Designing a minibinder against an octopine/nopaline dehydrogenase family protein

The target is a bacterial protein of the NAD/NADP octopine/nopaline dehydrogenase family, possibly a single domain of it. The site is mostly helical, with contributions from loops, and mixes hydrophobic and charged side chains.

Target sequence: KSYLTESFRTIKELYPYIVKEESLWKTNLENGKPEVHPGQTLLNVGRIDYADEFALYKEGITPHTVKLLHAVELERLSLGRKLGFELNTAKGARIERGYLSNDDEDEPLNKLFNTSPVFSQINGPNEVENRYLTEDIAYGLVLWSSLGKVIGVPTPNIDAIIVIASTILERDFYTEGLTVESLGLEKLGLE

Starting binder, 64 residues in three helices: SDDEEEIEEALELFRELLEENPDDDDARLAAAYFIFQALAADDDPGYELARRAYEVWKEFRRRR

The two are predicted to dock like this:
């Protein structure tokens, strides 16, 4: 699809107006991928290493593992509130996008993932070190952690995920990742 | 080939934004917004674009 290129052309041509009307951080903090994939994959590494096939959403997100998702969700929501936003919850965002049924709003999120016709059919990950996991850490969680340090919001579960992933993959995600400081945003865009 | 061409076209727009407006804080915020839009995409071209845009960004900042 070419929508990204057209969107960027619009941003380039109209940036003075877009910057004043769009929330930079709300756009970033509404990304739902970093709060799910890294922590849930880490909590299933033994199964991923051992099993021939694994379906994270169908069988890996469980009553206990989902508590880590919700802890990261709360940290994401707290970052938003500090900046003046009310962000979507993990469940609410997926209902709004049509990925989960509104009729099931009262069910726990892990059950909704396990039984969803959209999510439960997703295969993998079949390897712990995969691009979507590592990019969600380096360009998602590390950025959120760095934002928290700048605006004074604790992100202990996000940091625990980053540290554990760095250990088991033998990489330093804090060094690899995108940060508020590496983008020069510590005094810009934090209105 | 379509993905690579789209990535290169978007990167050219990204470079132009920064290079044509080197001292404009609004342009730097728009550049960050480019990166965040790419990161929010649901597909591979988005992450690859974000990674390449970030490399351009780092080089631009180093020269200043």
């Amino acid at each position: 699809k070419s929508y990204l290129t057209e969107s960027f052309r619009t941003i380039k041509e109209l940036y003075p107006y877009i910057v004043k009307e769009e929330s930079l951080w709300k756009t970033n903090l509404e990304n739902g991928k970093p709060e799910v994939h890294p922590g849930q994959t880490l909590l299933n590494v033994g199964r991923i290493d051992y099993a021939d096939e694994f379906a994270l959403y169908k069988e890996g997100i469980t009553p206990h593992t989902v508590k880590l998702l919700h802890a990261v969700e709360l940290e994401r929501l707290s970052l938003g509130r500090k900046l003046g936003f009310e962000l979507n919850t993990a469940k609410g965002a997926r209902i709004e996008r049509g990925y989960l049924s509104n009729d099931d709003e009262d069910e726990p999120l892990n059950k909704l993932f396990n039984t969803s016709p959209v999510f439960s059919q997703i295969n993998g990950p079949n390897e712990v070190e995969n691009r979507y996991l590592t990019e969600d850490i380096a360009y998602g969680l590390v950025l959120w952690s760095s934002l928290g340090k700048v605006i004074g919001v604790p992100t202990p579960n996000i940091d625990a995920i980053i540290v554990i992933a760095s250990t088991i993959l033998e990489r330093d995600f804090y060094t690899e990742g995108l940060t508020v400081e590496s983008l020069g945003l510590e005094k810009l865009g934090l209105e | 080939s379509d993905d690579e061409e789209e990535i290169e076209e978007a990167l050219e727009l990204f470079r132009e934004l920064l290079e044509e407006n080197p001292d404009d804080d609004d342009a730097r915020l728009a550049a960050a917004y480019f990166i965040f839009q790419a990161l929010a995409a649901d597909d591979d071209p988005g992450y690859e674009l974000a990674r390449r845009a970030y490399e351009v960004w780092k080089e631009f900042r180093r020269r200043r």

All the structures and effects described here are computed, with each predicted complex judged at its interface, and none is measured. Every substitution is in the binder, and each variant is compared with its parent, the leading design at that point.

We begin with L39R and A40P in helix 2. Leu39 lies against the target's Tyr139 and makes a backbone hydrogen bond to its Lys33, while Ala40 only grazes target Asn31 and Lys33. This variant is far less likely to bind, by the model, and no reliable bound arrangement emerges. Proline probably disrupts the helix, and arginine may be repelled by Lys33, but the two effects cannot be separated.

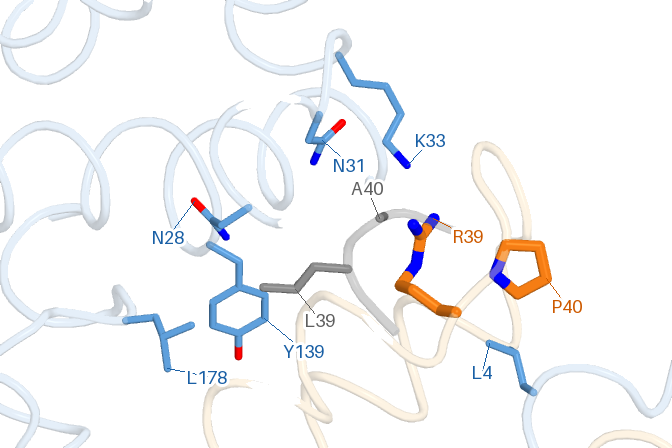
L39R and A40P laid onto the parent's pose near target Asn31, Lys33 and Tyr139, with old side chains gray, new ones orange and target residues blue. Dashes in these pictures mark polar contacts in a single prediction; the text goes by what most predictions agree on, which may be fewer bonds.

Y54H changes a helix 3 tyrosine that touches target Leu178, Ser182 and Leu183 and hydrogen-bonds to Ser182. Predicted binding is stronger, and this variant becomes the parent. His54 keeps Leu178 and the Ser182 bond, and trades Leu183 for target Tyr139. The smaller polar ring may fit better between these residues, although contacts also shift elsewhere.

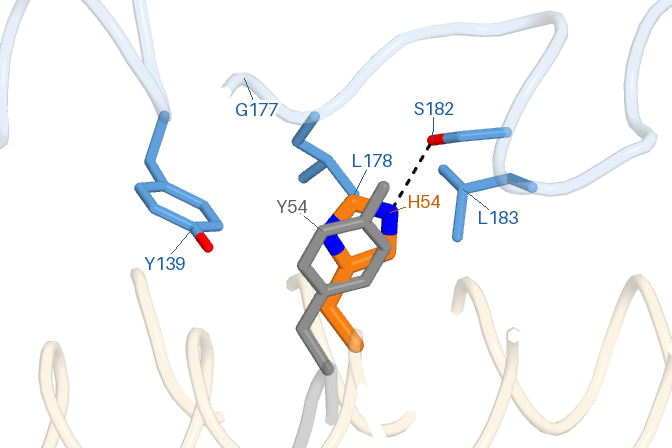
Y54H with target Tyr139, Leu178, Ser182 and Leu183.

Next come N21L and E48R. Asn21, in a loop, touches target Tyr15, and Glu48 in helix 3 has no consistent partner on the target. The pair outperforms the parent in silico and is carried forward. Neither new residue holds a lasting contact here, so direct interactions do not explain the gain. Elsewhere, binder Arg51 forms a salt bridge with target Glu135, which may contribute.

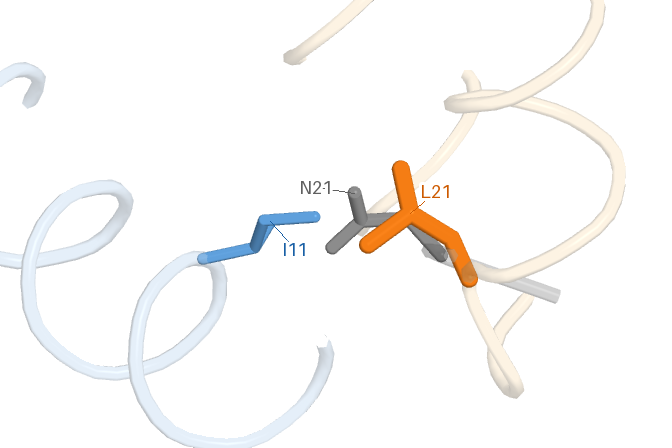
N21L near target Ile11, with the earlier binder laid onto the variant's pose.

H54V and W57T both alter helix 3. In the current parent, His54 hydrogen-bonds to target Tyr139 and Ser182 and touches Leu178. Trp57 rests on target Leu183 and hydrogen-bonds to the backbone there and at Ser182. The variant scores far below the parent. Val54 retains only Leu178, and Thr57 just brushes Ser182. These short, branched side chains probably cannot replace the rings' surface or hydrogen bonds, and both are less suited to a helix.

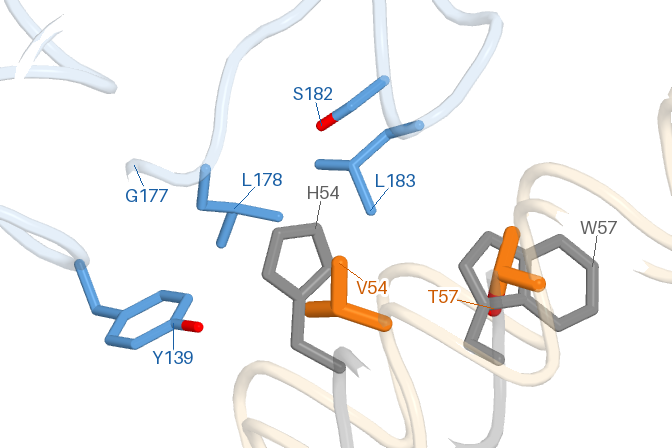
H54V and W57T with target Tyr139, Leu178, Ser182 and Leu183.

A40R replaces a helix 2 alanine that makes only glancing contact with target Lys33. Predicted binding is essentially unchanged, so the parent stays. Arg40 reaches target Asn31 and hydrogen-bonds to the backbone of Thr27. A new hydrogen bond need not be a net gain, perhaps because ordering a flexible side chain and removing its water both carry a cost.

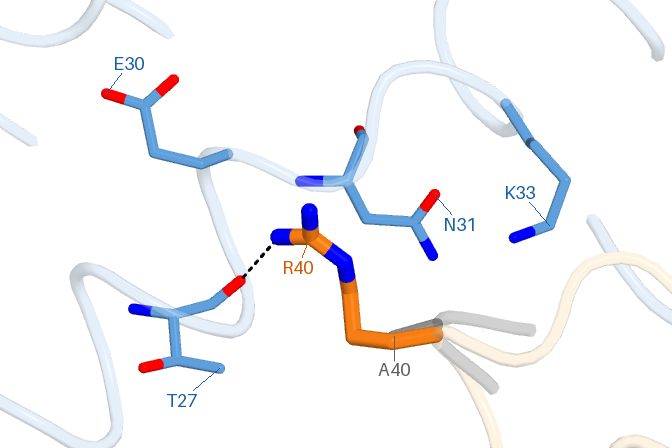
A40R with target Thr27, Glu30, Asn31 and Lys33.

R51M and W57Y are made together in helix 3. Arg51 forms the salt bridge with target Glu135 and lies along Tyr139, close to the like-charged Arg171, while Trp57 has the contacts just described. This variant underperforms the parent in silico. Met51 still meets Tyr139 and Tyr57 still meets Leu183, but the salt bridge and backbone hydrogen bonds are gone. Nonpolar contact alone seems insufficient, though either substitution could be responsible.

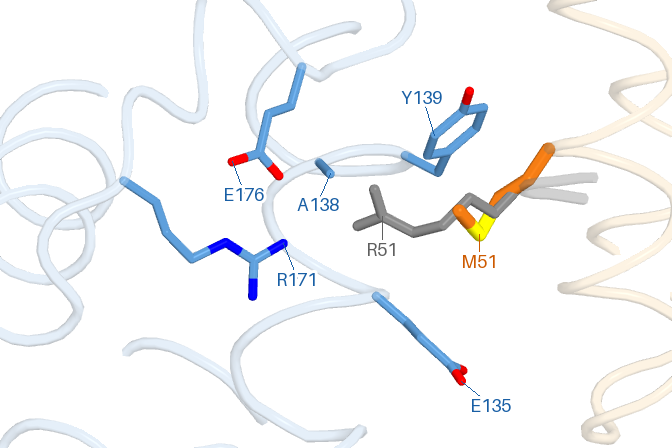
R51M with target Glu135, Tyr139, Arg171 and Glu176.

A32M and L39Y both lie in helix 2. Ala32 touches target Leu183 and Leu185, and Leu39 sits against target Tyr139 with its backbone bonded to Lys33. By the model, this variant is more likely to bind, and it becomes the new parent. Met32 keeps both leucines and extends to target Leu24 and Trp25. Tyr39 covers target Asp136, Tyr139 and Gly140 and hydrogen-bonds to Asp136. Both larger side chains plausibly fill unused space, but the credit belongs to the pair.

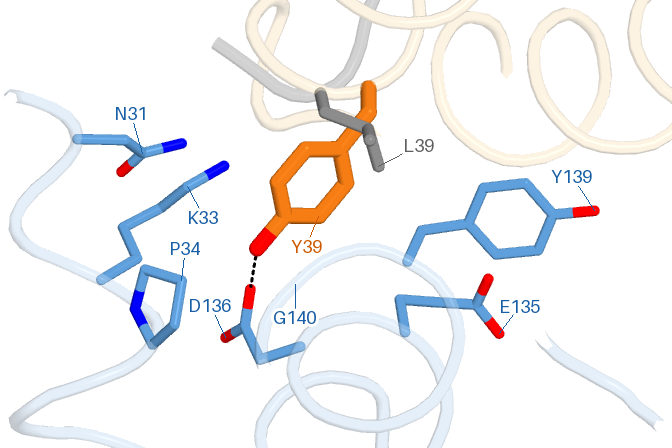
L39Y with target Lys33, Asp136, Tyr139 and Gly140.

E16M removes a helix 1 glutamate that forms a salt bridge with target Lys12. The variant scores level with the parent and is not kept. Met16 finds no lasting partner, so this bridge appears dispensable, possibly because binder Glu20 also pairs with Lys12.

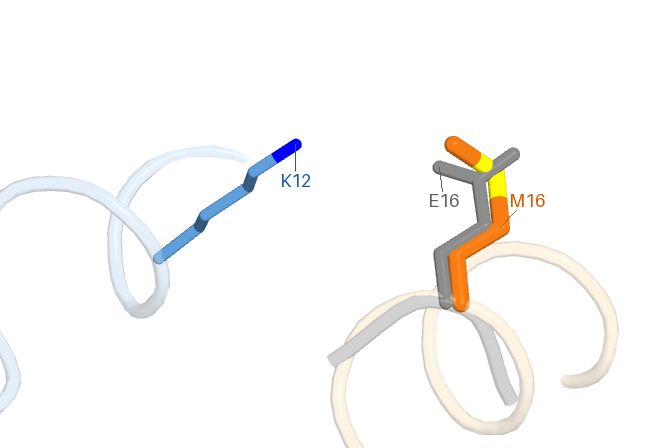
E16M with target Lys12.

In helix 3, R51W is combined with K58H. Arg51 now bridges both Glu135 and Glu176 of the target and lies against Tyr139, whereas Lys58 hardly reaches target Ser182. Predicted binding is much weaker. Trp51 only skims Tyr139, and His58 makes no consistent contact. Because Lys58 had so little contact, losing the arginine is the likelier cause. That reading agrees with the R51M variant, although neither tests position 51 alone.

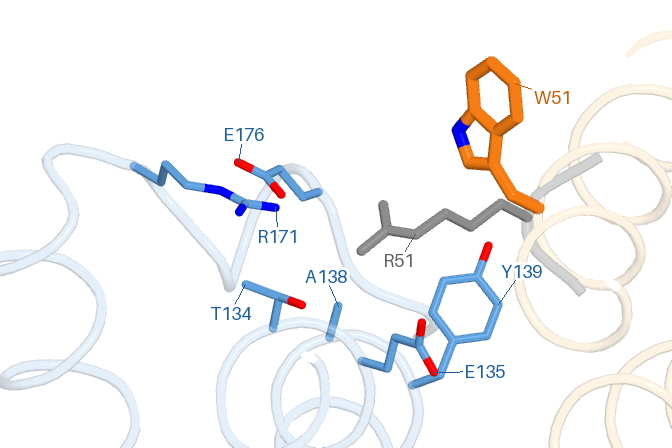
R51W with target Glu135, Tyr139, Arg171 and Glu176.

Consider A30L with D42E. Ala30 in helix 2 touches target Tyr15, and Asp42, in a loop, forms a salt bridge with target Lys33. The variant is about as likely to bind as the parent, by the model, and is set aside. Leu30 loses Tyr15 and only grazes target Ile11, while Glu42 touches Lys33 without the bridge. Neither original contact seems essential.

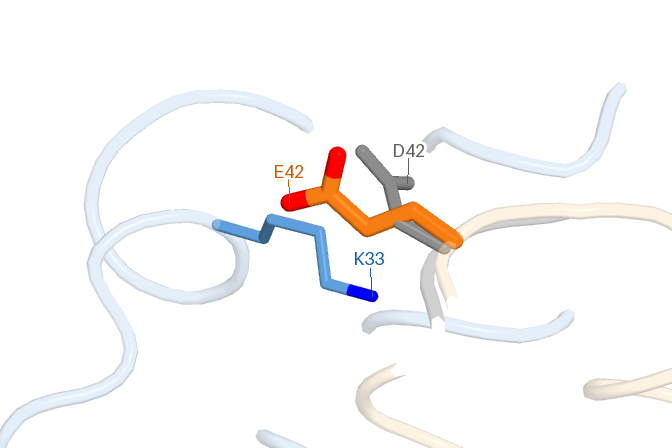
D42E with target Lys33.

L13F and D26E affect helices 1 and 2. Leu13 rests against target Arg9, and Asp26 makes a backbone hydrogen bond to target Tyr15. In silico the variant performs much like the parent, which is retained. Phe13 spreads across target Phe8, Ile11 and Lys12, and Glu26 keeps the backbone bond. Other helix 1 contacts with target Ser2 and Lys12 disappear, which may offset what the ring adds.

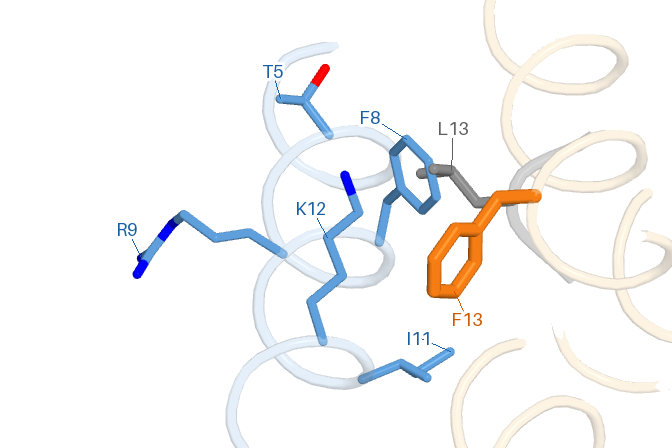
L13F with target Phe8, Arg9, Ile11 and Lys12.

L21M is paired with A40G. In this parent the loop residue Leu21 touches target Tyr15, and Ala40 sits at the edge of contact with target Asn31. Predicted binding hardly moves, and neither substitution is kept. Met21 also touches Tyr15, while Gly40 has no regular partner. With both glycine and arginine tolerated, side-chain size at position 40 appears to matter little.

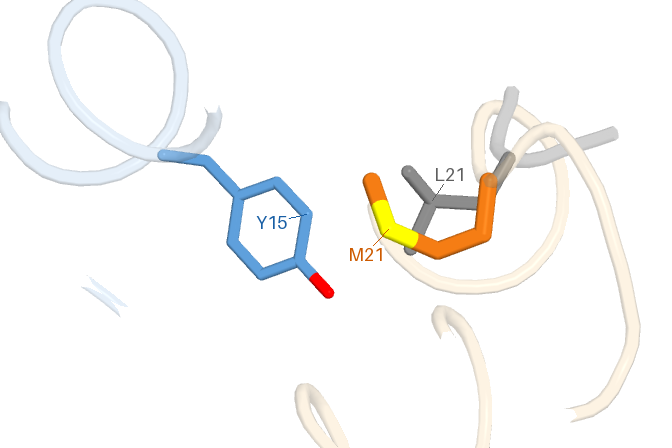
L21M with target Tyr15.

D26E appears again, now with Y33F in helix 2. Asp26 has its backbone bond to target Tyr15, and Tyr33 lies against target Ile11 and Leu24. The result scores about the same as the parent, which stays. Glu26 adds a side-chain hydrogen bond to Tyr15, and Phe33 keeps both hydrophobic partners and adds target Val19. The ring at position 33 probably matters more than its hydroxyl.

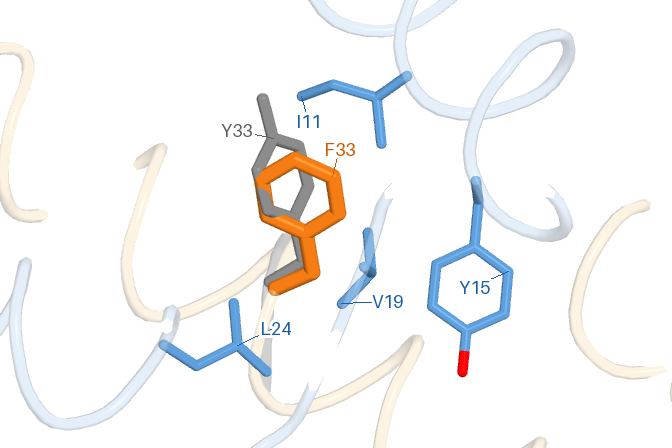
Y33F with target Ile11, Tyr15, Val19 and Leu24.

Y39F removes only the hydroxyl of Tyr39, the residue that hydrogen-bonds to target Asp136 and covers Tyr139 and Gly140. There is no clear change in predicted binding, so tyrosine remains. Phe39 loses the hydrogen bond but covers the same residues and also target Pro34. This single substitution suggests that whatever Tyr39 contributes comes mainly from its ring.

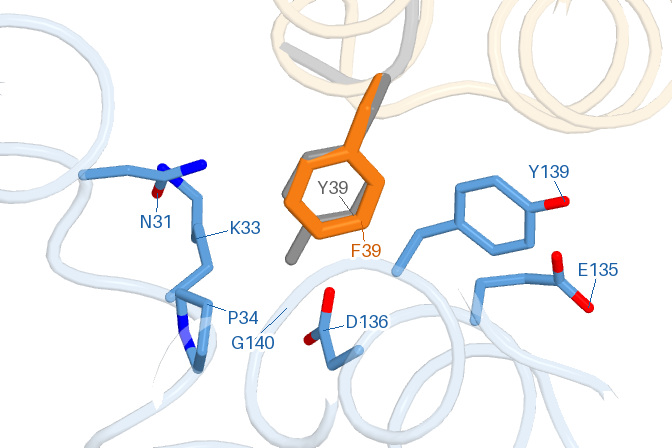
Y39F with target Pro34, Asp136, Tyr139 and Gly140.

Y39E is combined with L49I. Tyr39 lies over target Asp136, Tyr139 and Gly140, and Leu49 in helix 3 touches target Leu4 and Phe8. The variant scores below the parent. Glu39 gains a salt bridge with target Lys33 and a hydrogen bond to Asn31, but it brings a negative charge close to Asp136 and covers less of the site. Ile49 loses both hydrophobic partners. Charge repulsion and lost packing could each outweigh the new polar contacts.

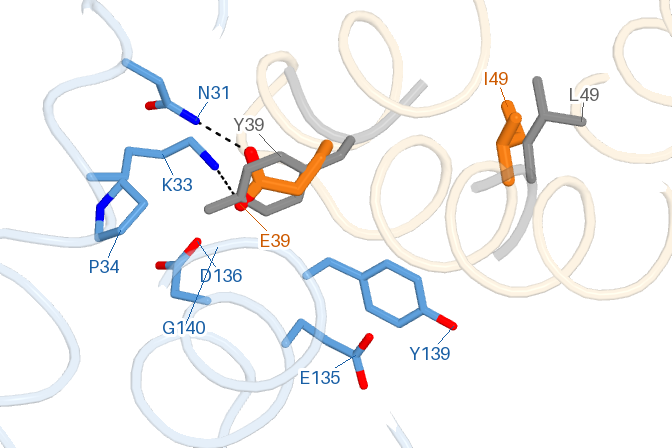
Y39E and L49I, with target Asn31, Lys33, Asp136 and Tyr139.

L21R and L29E introduce charges in the loop and helix 2. Leu21 touches target Tyr15, and Leu29 touches target Tyr15 and Glu21. This variant neither outperforms nor underperforms the parent in silico and is not adopted. Arg21 still lies against Tyr15. Glu29 makes a backbone hydrogen bond to Tyr15 but sits near the like-charged target Glu21. This region may be exposed enough for water to soften the repulsion.

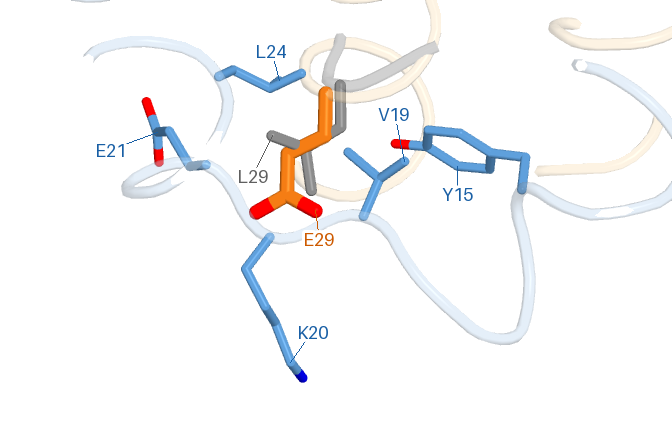
L29E with target Tyr15, Val19, Lys20 and Glu21.

The best design overall is therefore the parent carrying N21L, A32M, L39Y, E48R and Y54H. It scores far above the starting binder, and its interface is predicted with confidence.

Final sequence: SDDEEEIEEALELFRELLEELPDDDDARLAAMYFIFQAYAADDDPGYRLARRAHEVWKEFRRRR

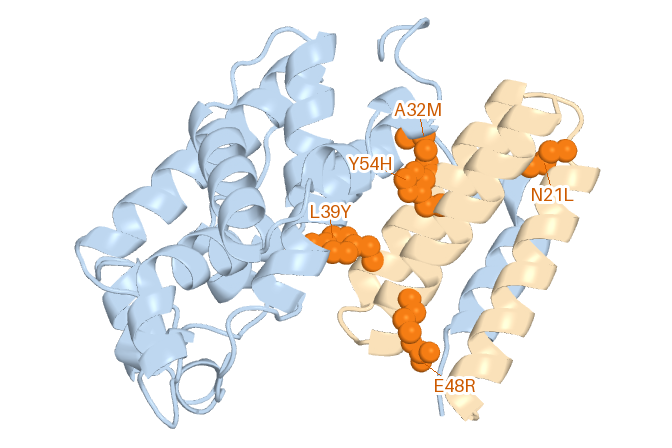
The final complex, with the target pale blue, the binder pale orange and side chains that differ from the start shown as orange spheres.

The predictions favor a binder that combines hydrophobic packing from helix 2 with polar contacts from helix 3. On helix 2, they favor methionine at 32 against target Leu24, Trp25, Leu183 and Leu185, together with an aromatic ring at 39 over target Tyr139. Tyrosine and phenylalanine serve about equally at 39 and at 33. Binder Phe36 also sits in the hydrophobic patch around target Leu24 and Trp25, though its importance is untested.

On helix 3, the predictions favor arginine at 51 facing target Glu135 and Glu176, histidine at 54 between target Tyr139 and Ser182, tryptophan at 57 beside target Leu183, and leucine at 49 against target Leu4 and Phe8. Of these, only His54 is supported by a single substitution. Binder positions 13, 16, 21, 26, 29, 30 and 42 tolerate the replacements tried, without clear predicted benefit.

The changes to avoid, all seen in pairs, are proline within helix 2, a charged residue at 39, isoleucine at 49, an uncharged residue at 51, and short side chains in place of the rings at 54 and 57.